Substitutions in a minibinder against thymidylate kinase

The target is thymidylate kinase from Alphaproteobacteria.

Target sequence: MAGLFITFEGGEGSGKSTQVARLAEALRKLGRTVVTTREPGGTTGADMIREMVLGGDAEAFGNDVEAALFAAARADHVDSVIAPALAGGADVICDRFHDSTRVYQGRGDNARYLEALEDAAMGDCRPAMTFILDLPAEEGLCRAAARRKTATADRFEAEASSLHEERRLAFLAIAAREPERCHIIDARRPVDIVADDILARVAERLGLTEA

Starting binder sequence: RERLYERFKGRPNFKRDVFSETVLELVADYLEVKKLLRERGSEEARELNREITEEFAKRLFYIVKNFSEFSKEELVDALEDLRDYVDDLEDEVR

Structure prediction before any mutation:
């Protein structure tokens, strides 16, 4: 009996890591075995790619090279961690997955290339449910800035906000194209309300709502 | 087979170009090998698929981690080694 593959997507400050932990805890209390993981990462090699890309070393190579590197890392993550866990009956909750590559490395003219990378890396191991934690980019950046205790922000933050808003809209566009897989979640709501909403949707999918 | 150094010599951005174009080719071929193994579905194919995933990732990540420190010659050698590895895999699965 294979487990449920769930992914979380969304911009900076949307609360993905918090909600992953909350859902994992809730499912475990219902007697389920749950593996949590994230991308890029989940294996030694994938963690190295994560450092390279987030450090900016791969930016000079262009979006298609970054997408290819992430696809290779994803293939390793799927084969070594995700698929075995699902086959063993564990649910898998992954913080970012293939939708992030579409959003962060997508250019409009490379959609077919990204689709081929997805197919090759994932095979049959595809998320059953994807929660897109939706939050206006300005609000998410304000949450991040408040933790940094930055006194002022100017045009640099405005540029970051517009780019992050573009990515937010790209996630929403994915949800519009794949409404049976994707669940848009209003992340402005209190953490507990968001967690309850997510759990209710997962429980319904698992057939647990009226037992 | 044309050597990578000869293909890219004279390029103003030699290391970036040889890495980028070669990696795109290698990843595409590597992922096709994995697809063919998944489609076979045998236990032997699954065991090979797990083995090559770790090996390909280690070789690629070695090149990525050392990119800035590699000379032109060292980068070409590492990329040609990875190309040879993927070519051997393609021959084995095809």
């Amino acid at each position: 009996m294979a487990g449920l593959f769930i992914t979380f997507e969304g911009g900076e400050g949307s609360g993905k890591s918090t909600q992953v932990a909350r859902l994992a805890e809730a499912l475990r209390k219902l007697g389920r075995t749950v593996v949590t993981t994230r991308e890029p990462g989940g294996t030694t090699g994938a963690d190295m790619i994560r450092e390279m890309v987030l450090g900016g070393d791969a930016e000079a190579f262009g979006n298609d090279v970054e997408a290819a590197l992430f696809a290779a890392a994803r293939a390793d993550h799927v084969d070594s961690v995700i698929a075995p866990a699902l086959a063993g009956g564990a649910d898998v909750i992954c913080d970012r997955f293939h939708d992030s590559t579409r959003v962060y490395q997508g250019r409009g003219d490379n959609a077919r290339y990204l689709e081929a990378l997805e197919d090759a890396a994932m095979g049959d191991c595809r998320p059953a449910m994807t929660f897109i934690l939706d939050l206006p980019a300005e609000e998410g950046l304000c949450r991040a800035a408040a933790r940094r205790k930055t006194a002022t922000a100017d045009r640099f933050e405005a540029e970051a906000s517009s780019l992050h808003e573009e990515r937010r809209l790209a996630f929403l566009a994915i949800a519009a194209r794949e409404p049976e897989r994707c669940h848009i979640i209003d992340a402005r709501r209190p953490v507990d309300i968001v967690a309850d909403d997510i759990l209710a949707r997962v429980a319904e999918r698992l057939g647990l709502t009226e037992a | 087979r044309e050597r990578l150094y000869e293909r890219f010599k004279g390029r103003p951005n030699f290391k970036r170009d040889v890495f980028s174009e070669t990696v795109l080719e290698l990843v595409a071929d590597y992922l096709e090998v994995k697809k063919l193994l998944r489609e076979r579905g045998s236990e032997e194919a699954r065991e090979l698929n797990r083995e090559i995933t770790e090996e390909f990732a280690k070789r690629l990540f070695y090149i990525v981690k050392n990119f800035s420190e590699f000379s032109k010659e060292e980068l070409v050698d590492a990329l040609e080694d990875l190309r040879d590895y993927v070519d051997d895999l393609e021959d084995e699965v095809r």

All structures and binding effects described here, however plausible, are computed predictions rather than measurements.

Round 1. The predicted effect of Leu31→Met on binding is unfavorable. Leu31, in the binder's second helix, rests against target Ala71 and Ala120. Methionine keeps both and also reaches target Ala72, Ala75 and Ala121, while binder Lys65 gains a salt bridge to target Asp57. The added contacts do not explain the decline, though this alanine-rich patch may prefer the less flexible leucine.

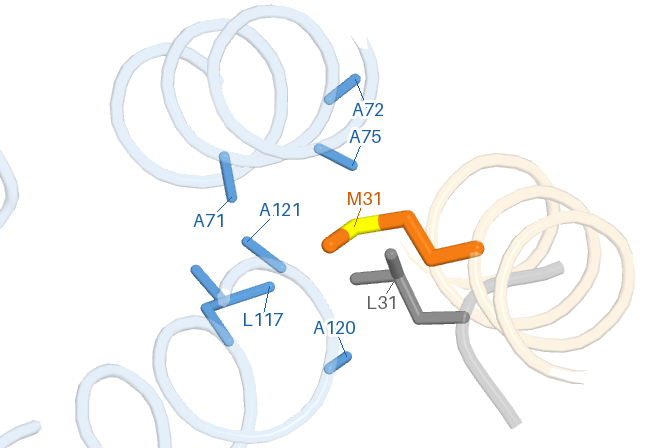
Leu31→Met near target Ala71, Ala75 and Ala120, with the old side chain gray, the new one orange and target residues blue. These views use one predicted model apiece and draw its polar contacts as dashes; the text follows the consensus of the predictions, so the two can differ.

Round 2. The Leu24→Lys variant's modelled grip on the target is much tighter than before. In the second helix, Leu24 lies against target Asp64 and Val65. Lysine leaves Val65, packs against Asp64 and Tyr113, and forms a salt bridge with Asp64, probably a better match for a carboxylate than leucine offers. The bridge from binder Lys65 to target Asp57 appears here too. This variant becomes the parent sequence.

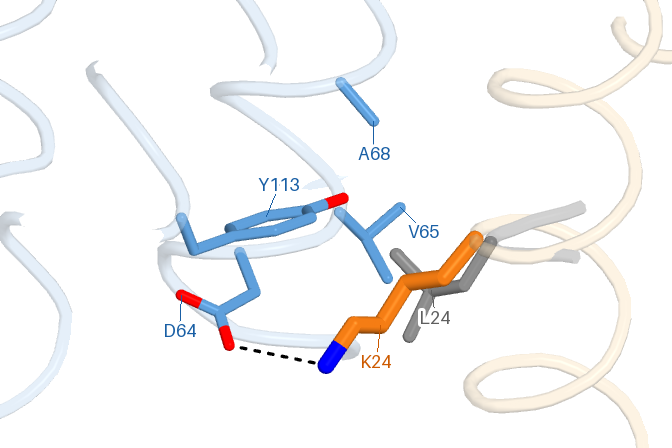
Leu24→Lys with target Asp64, Val65 and Tyr113.

Round 3. Following Phe19→Glu, the binder is predicted to bind far more weakly. Both side chains touch target Phe61 from the second helix, and binder Val64 gains contact with target Ala58. The likely cost is replacing a hydrophobic pairing of rings with a carboxylate held against a nonpolar surface.

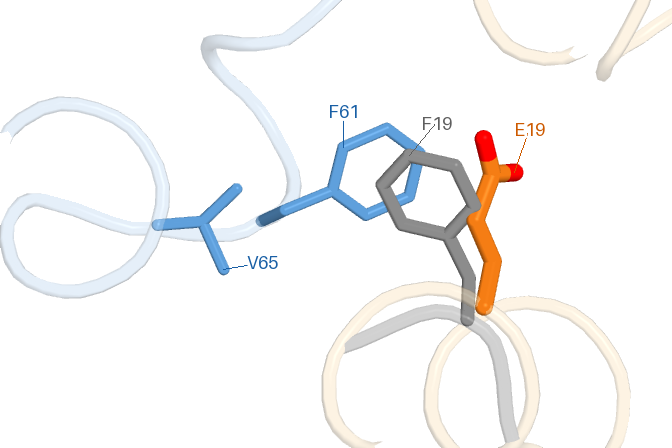
Phe19→Glu beside target Phe61 and Val65.

Round 4. For Arg50→Phe, the computed verdict is strongly detrimental. Arg50, in the third helix, only grazes target Asp76 and Ser80, whereas phenylalanine settles against Ser80. Contacts alone do not account for so large a drop, but a positive charge may suit this acidic, polar region better than an aromatic ring.

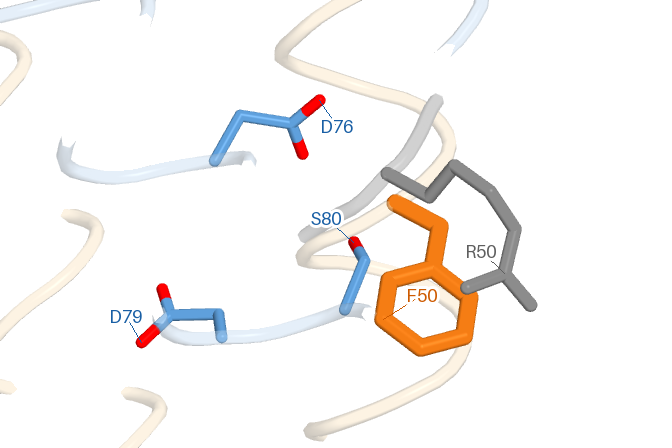
Arg50→Phe near target Asp76, Asp79 and Ser80.

Round 5. Applied to the parent sequence, Arg16→Pro is predicted to disfavor binding. Arg16, in the second helix, hydrogen-bonds to the backbone of target Ala60. Proline makes no lasting contact, and binder Leu60 loses touch with target Met52. The missing hydrogen bond is a plausible cause, and proline may also constrain the local backbone.

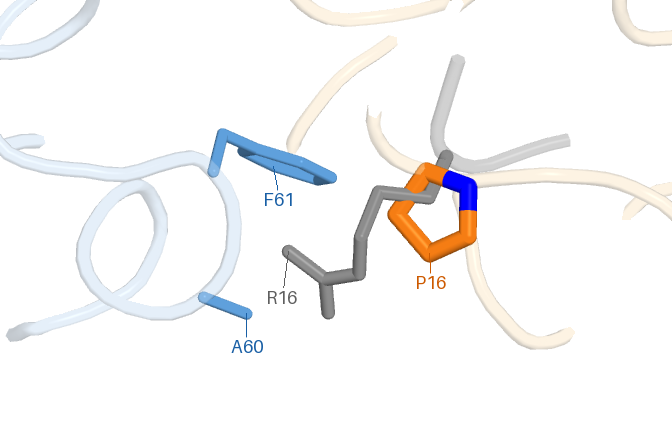
Arg16→Pro near target Ala60 and Phe61.

Round 6. The binder's Phe61→Lys variant is expected to bind better than the parent sequence. In the third helix, the phenylalanine leans on target Met52. Lysine preserves that contact and adds a salt bridge to target Glu51, so its hydrocarbon stem and charged tip both appear useful. Elsewhere, binder Arg50 gains packing on target Ser80, and binder Lys58 loses its packing on target Met48. The parent sequence now carries Lys24 and Lys61.

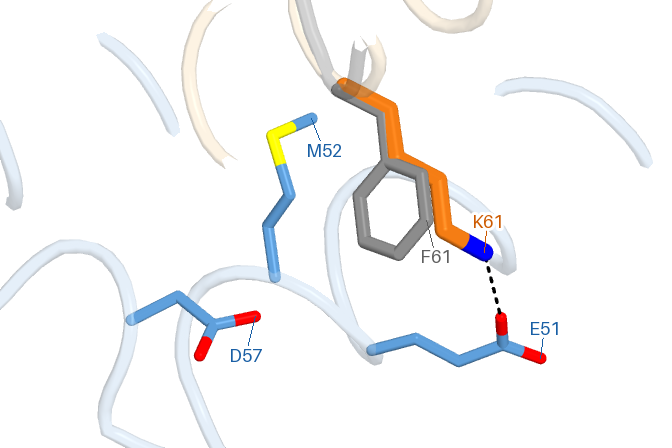
Binder Phe61→Lys with target Glu51, Met52 and Asp57.

Round 7. The predicted effect of Phe19→Leu on binding is essentially null. Leucine takes over the contact with target Phe61, and binder Lys58 again lies against target Met48. Together with round 3, this suggests that position 19 needs a hydrophobic side chain, though not necessarily a ring. Phe19 stays.

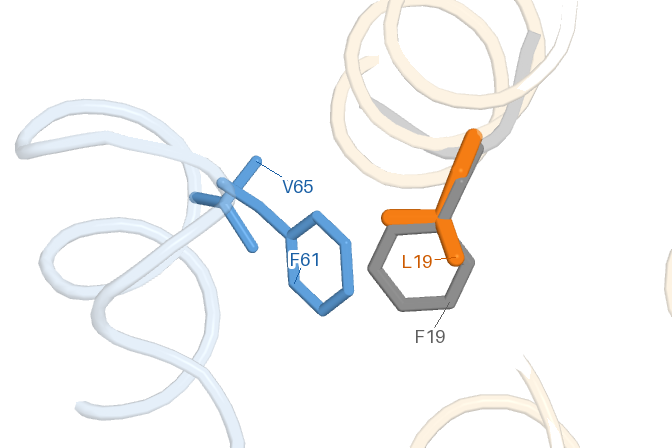
Phe19→Leu beside target Phe61 and Val65.

Round 8. The Leu60→Arg variant's modelled grip is about as tight as before. Leu60, in the third helix, touches target Met52 and Leu69. Arginine keeps Leu69, gives up Met52 and forms a salt bridge with target Asp76, and the binder shifts on the target. Binder Arg16, Val23 and Lys24 gain packing on target Ala60, Leu69 and Val65, respectively. Binder Ser20 loses its hydrogen bond to the target Phe61 backbone, and binder Tyr30 and Arg50 leave target Ala72 and Ser80. Gains and losses seem to cancel, and Leu60 stays.

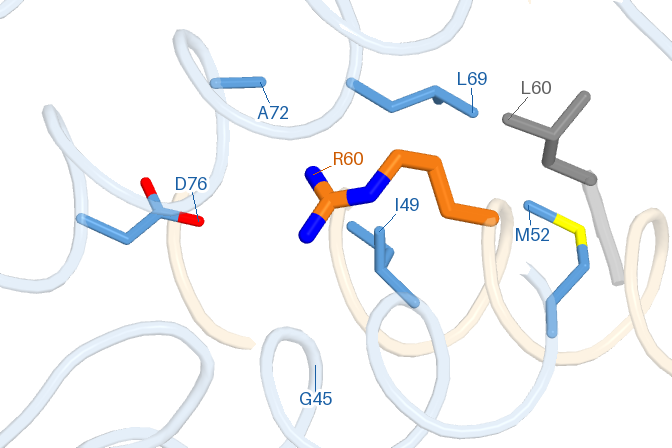
Leu60→Arg with target Met52, Leu69 and Asp76.

Round 9. Following Phe19→Asp, predicted binding is much weaker. Aspartate still touches target Phe61, as binder Val64 now does, but binder Ser20 loses its hydrogen bond and binder Arg50 leaves target Ser80. Aspartate is close to leucine in size, so the contrast with round 7 points to charge and polarity as the problem.

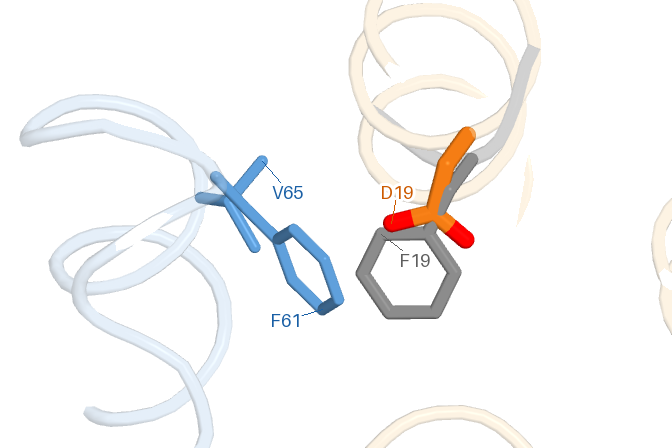
Phe19→Asp beside target Phe61 and Val65.

Round 10. The computed verdict on Val27→Leu is severely detrimental. Val27, in the second helix, sits against target Ala68. With leucine, the binder cannot be placed reliably, so its new contacts are unknown. The helices may approach too closely here to admit a larger side chain.

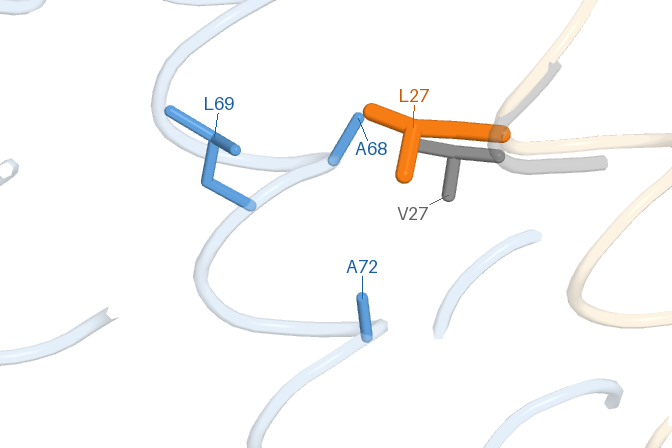
Val27→Leu near target Ala68, Leu69 and Ala72.

Round 11. Applied to the parent sequence, Arg38→Lys strongly disfavors binding in the prediction. Both side chains form a salt bridge from the second helix to target Asp79, so the contacts leave the drop unexplained. Arginine's longer reach and broad guanidinium group may offer a hydrogen-bonding geometry that lysine cannot reproduce.

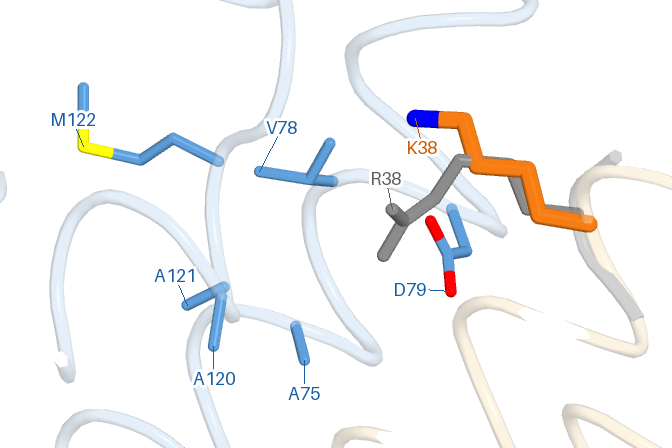
Arg38→Lys with target Asp79, Ala120 and Ala121.

Round 12. The Lys24→Phe variant is expected to be a far worse binder than the parent sequence. Phenylalanine touches target Asp64 and Val65, as the original leucine does. The salt bridge to Asp64, the contact with target Tyr113 and binder Ser20's hydrogen bond all disappear. Both hydrophobic residues fare much worse than lysine here, supporting a role for its charge.

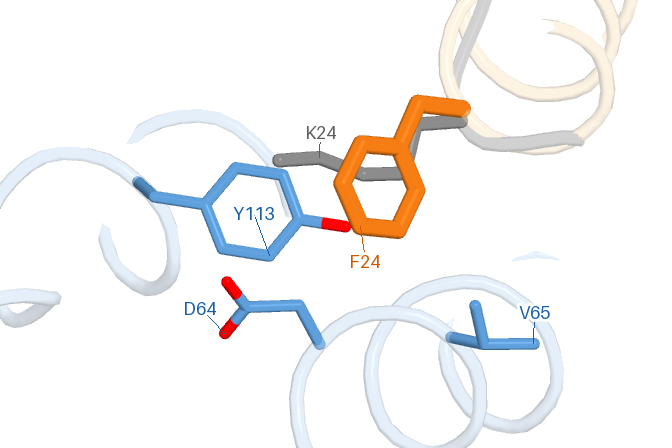
Lys24→Phe with target Asp64, Val65 and Tyr113.

Round 13. Thr53→Gln has a roughly null effect on predicted binding. From the third helix, Thr53 touches target Gly45 and Asp76 and hydrogen-bonds to Asp76. Glutamine stays against Asp76, leaves Gly45 and hydrogen-bonds to target Ser80 instead. Binder Tyr30 gains a hydrogen bond to Asp76, and binder Lys34 and Arg38 pack against target Asp79, while binder Ser20's hydrogen bond and Arg50's packing are lost. One polar network apparently replaces another, and Thr53 stays.

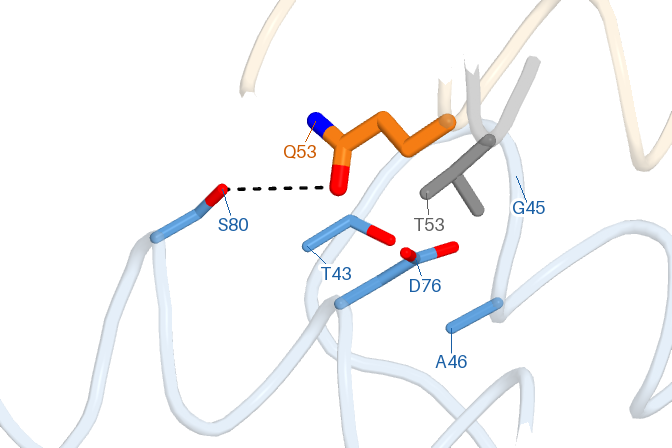
Thr53→Gln with target Gly45, Asp76 and Ser80.

Round 14. The Lys58→Ala variant's modelled grip is looser than before. In the third helix, either side chain only brushes target Met48, though binder Ser20 loses its hydrogen bond with alanine present. The local contacts offer little explanation; lysine's charge may help at a distance on this acidic target face.

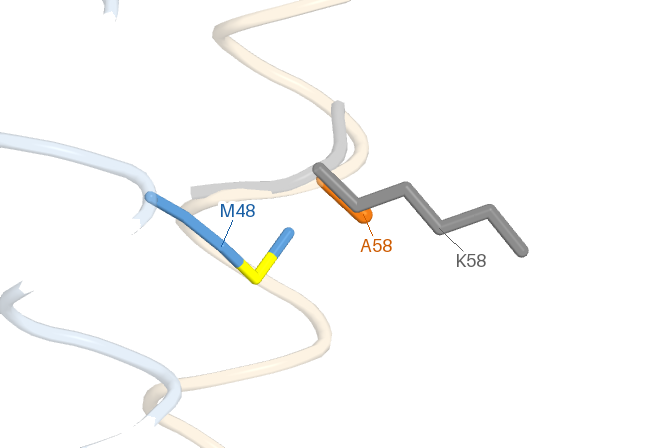
Lys58→Ala near target Met48.

Round 15. Following Glu54→His, the binder is predicted to bind about as strongly as before. Both residues rest on target Thr44 from the third helix, and binder Lys58 gains packing on target Met48. This contact apparently does not depend on a negative charge. Glu54 stays.

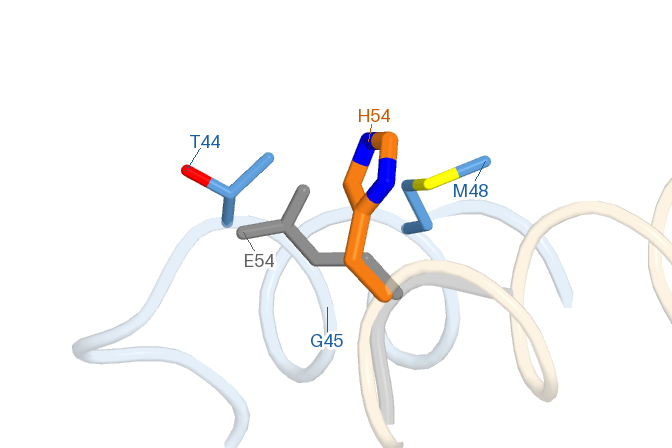
Glu54→His with target Thr44, Gly45 and Met48.

Round 16. For Arg38→Gln, the computed verdict is heavily detrimental. No dependable binding arrangement emerges, so contacts cannot be assigned. Glutamine is shorter than arginine and uncharged, and cannot replace its salt bridge to target Asp79, although round 11 suggests that charge is only part of the requirement.

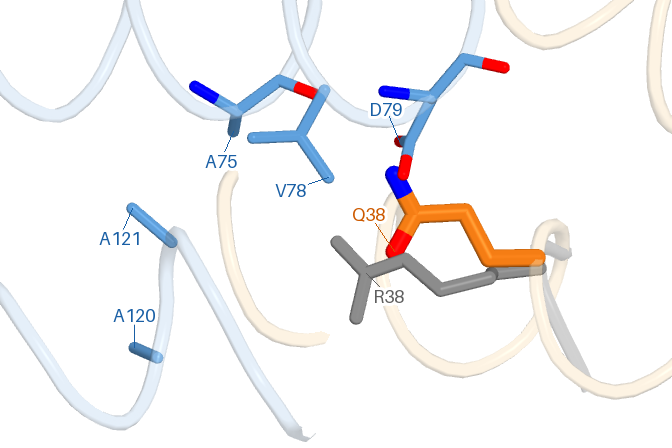
Arg38→Gln, overlaid on the parent sequence's pose, near target Ala75, Asp79 and Ala121.

Round 17. Applied to the parent sequence, Arg38→Met is predicted to disfavor binding sharply. Methionine touches target Asp79 but cannot form a salt bridge, and binder Arg50 leaves target Ser80. With lysine, glutamine and methionine all faring much worse, the position appears to need arginine's combination of charge and shape.

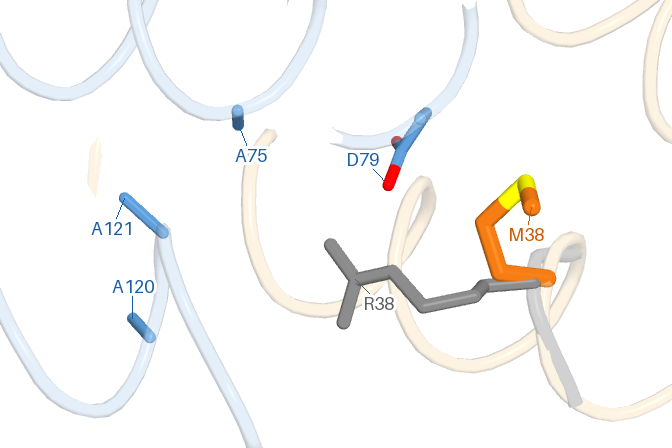
Arg38→Met with target Ala75, Asp79 and Ala120.

The best design overall carries Leu24→Lys + Phe61→Lys. It is predicted to bind far better than the starting binder, and its interface is modelled with confidence.

Final binder sequence: RERLYERFKGRPNFKRDVFSETVKELVADYLEVKKLLRERGSEEARELNREITEEFAKRLKYIVKNFSEFSKEELVDALEDLRDYVDDLEDEVR

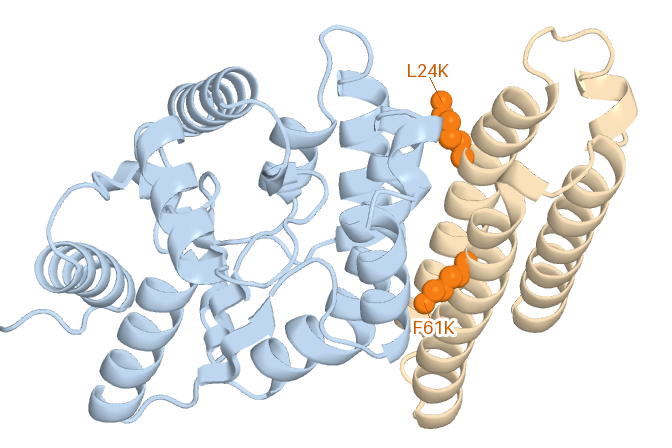
The final complex, with the target pale blue, the binder pale orange and the substituted Lys24 and Lys61 side chains as orange spheres.

The predictions favor a binder whose second and third helices cover the target's hydrophobic residues and meet the surrounding carboxylates with positive charges. Binder Lys24 pairs with target Asp64, and binder Lys61 with target Glu51. Target Asp79 takes salt bridges from binder Lys34 and Arg38, and none of the tested replacements can stand in for that arginine.

For nonpolar contacts, the predictions favor phenylalanine or leucine at binder position 19 against target Phe61, a compact valine at 27 against target Ala68, and leucine at 31 against target Ala71 and Ala120. Binder Leu60 and Val64 cover target Met52, although position 60 also accepts arginine with a shifted pose. Positions 53 and 54 tolerate the polar alternatives tried.

The predictions argue against acidic residues at binder position 19, hydrophobic ones at 24, and extra length at 27 or 31. They also favor keeping binder Arg16, Arg50 and Lys58, despite their modest contacts. An added contact or salt bridge does not by itself ensure better predicted binding.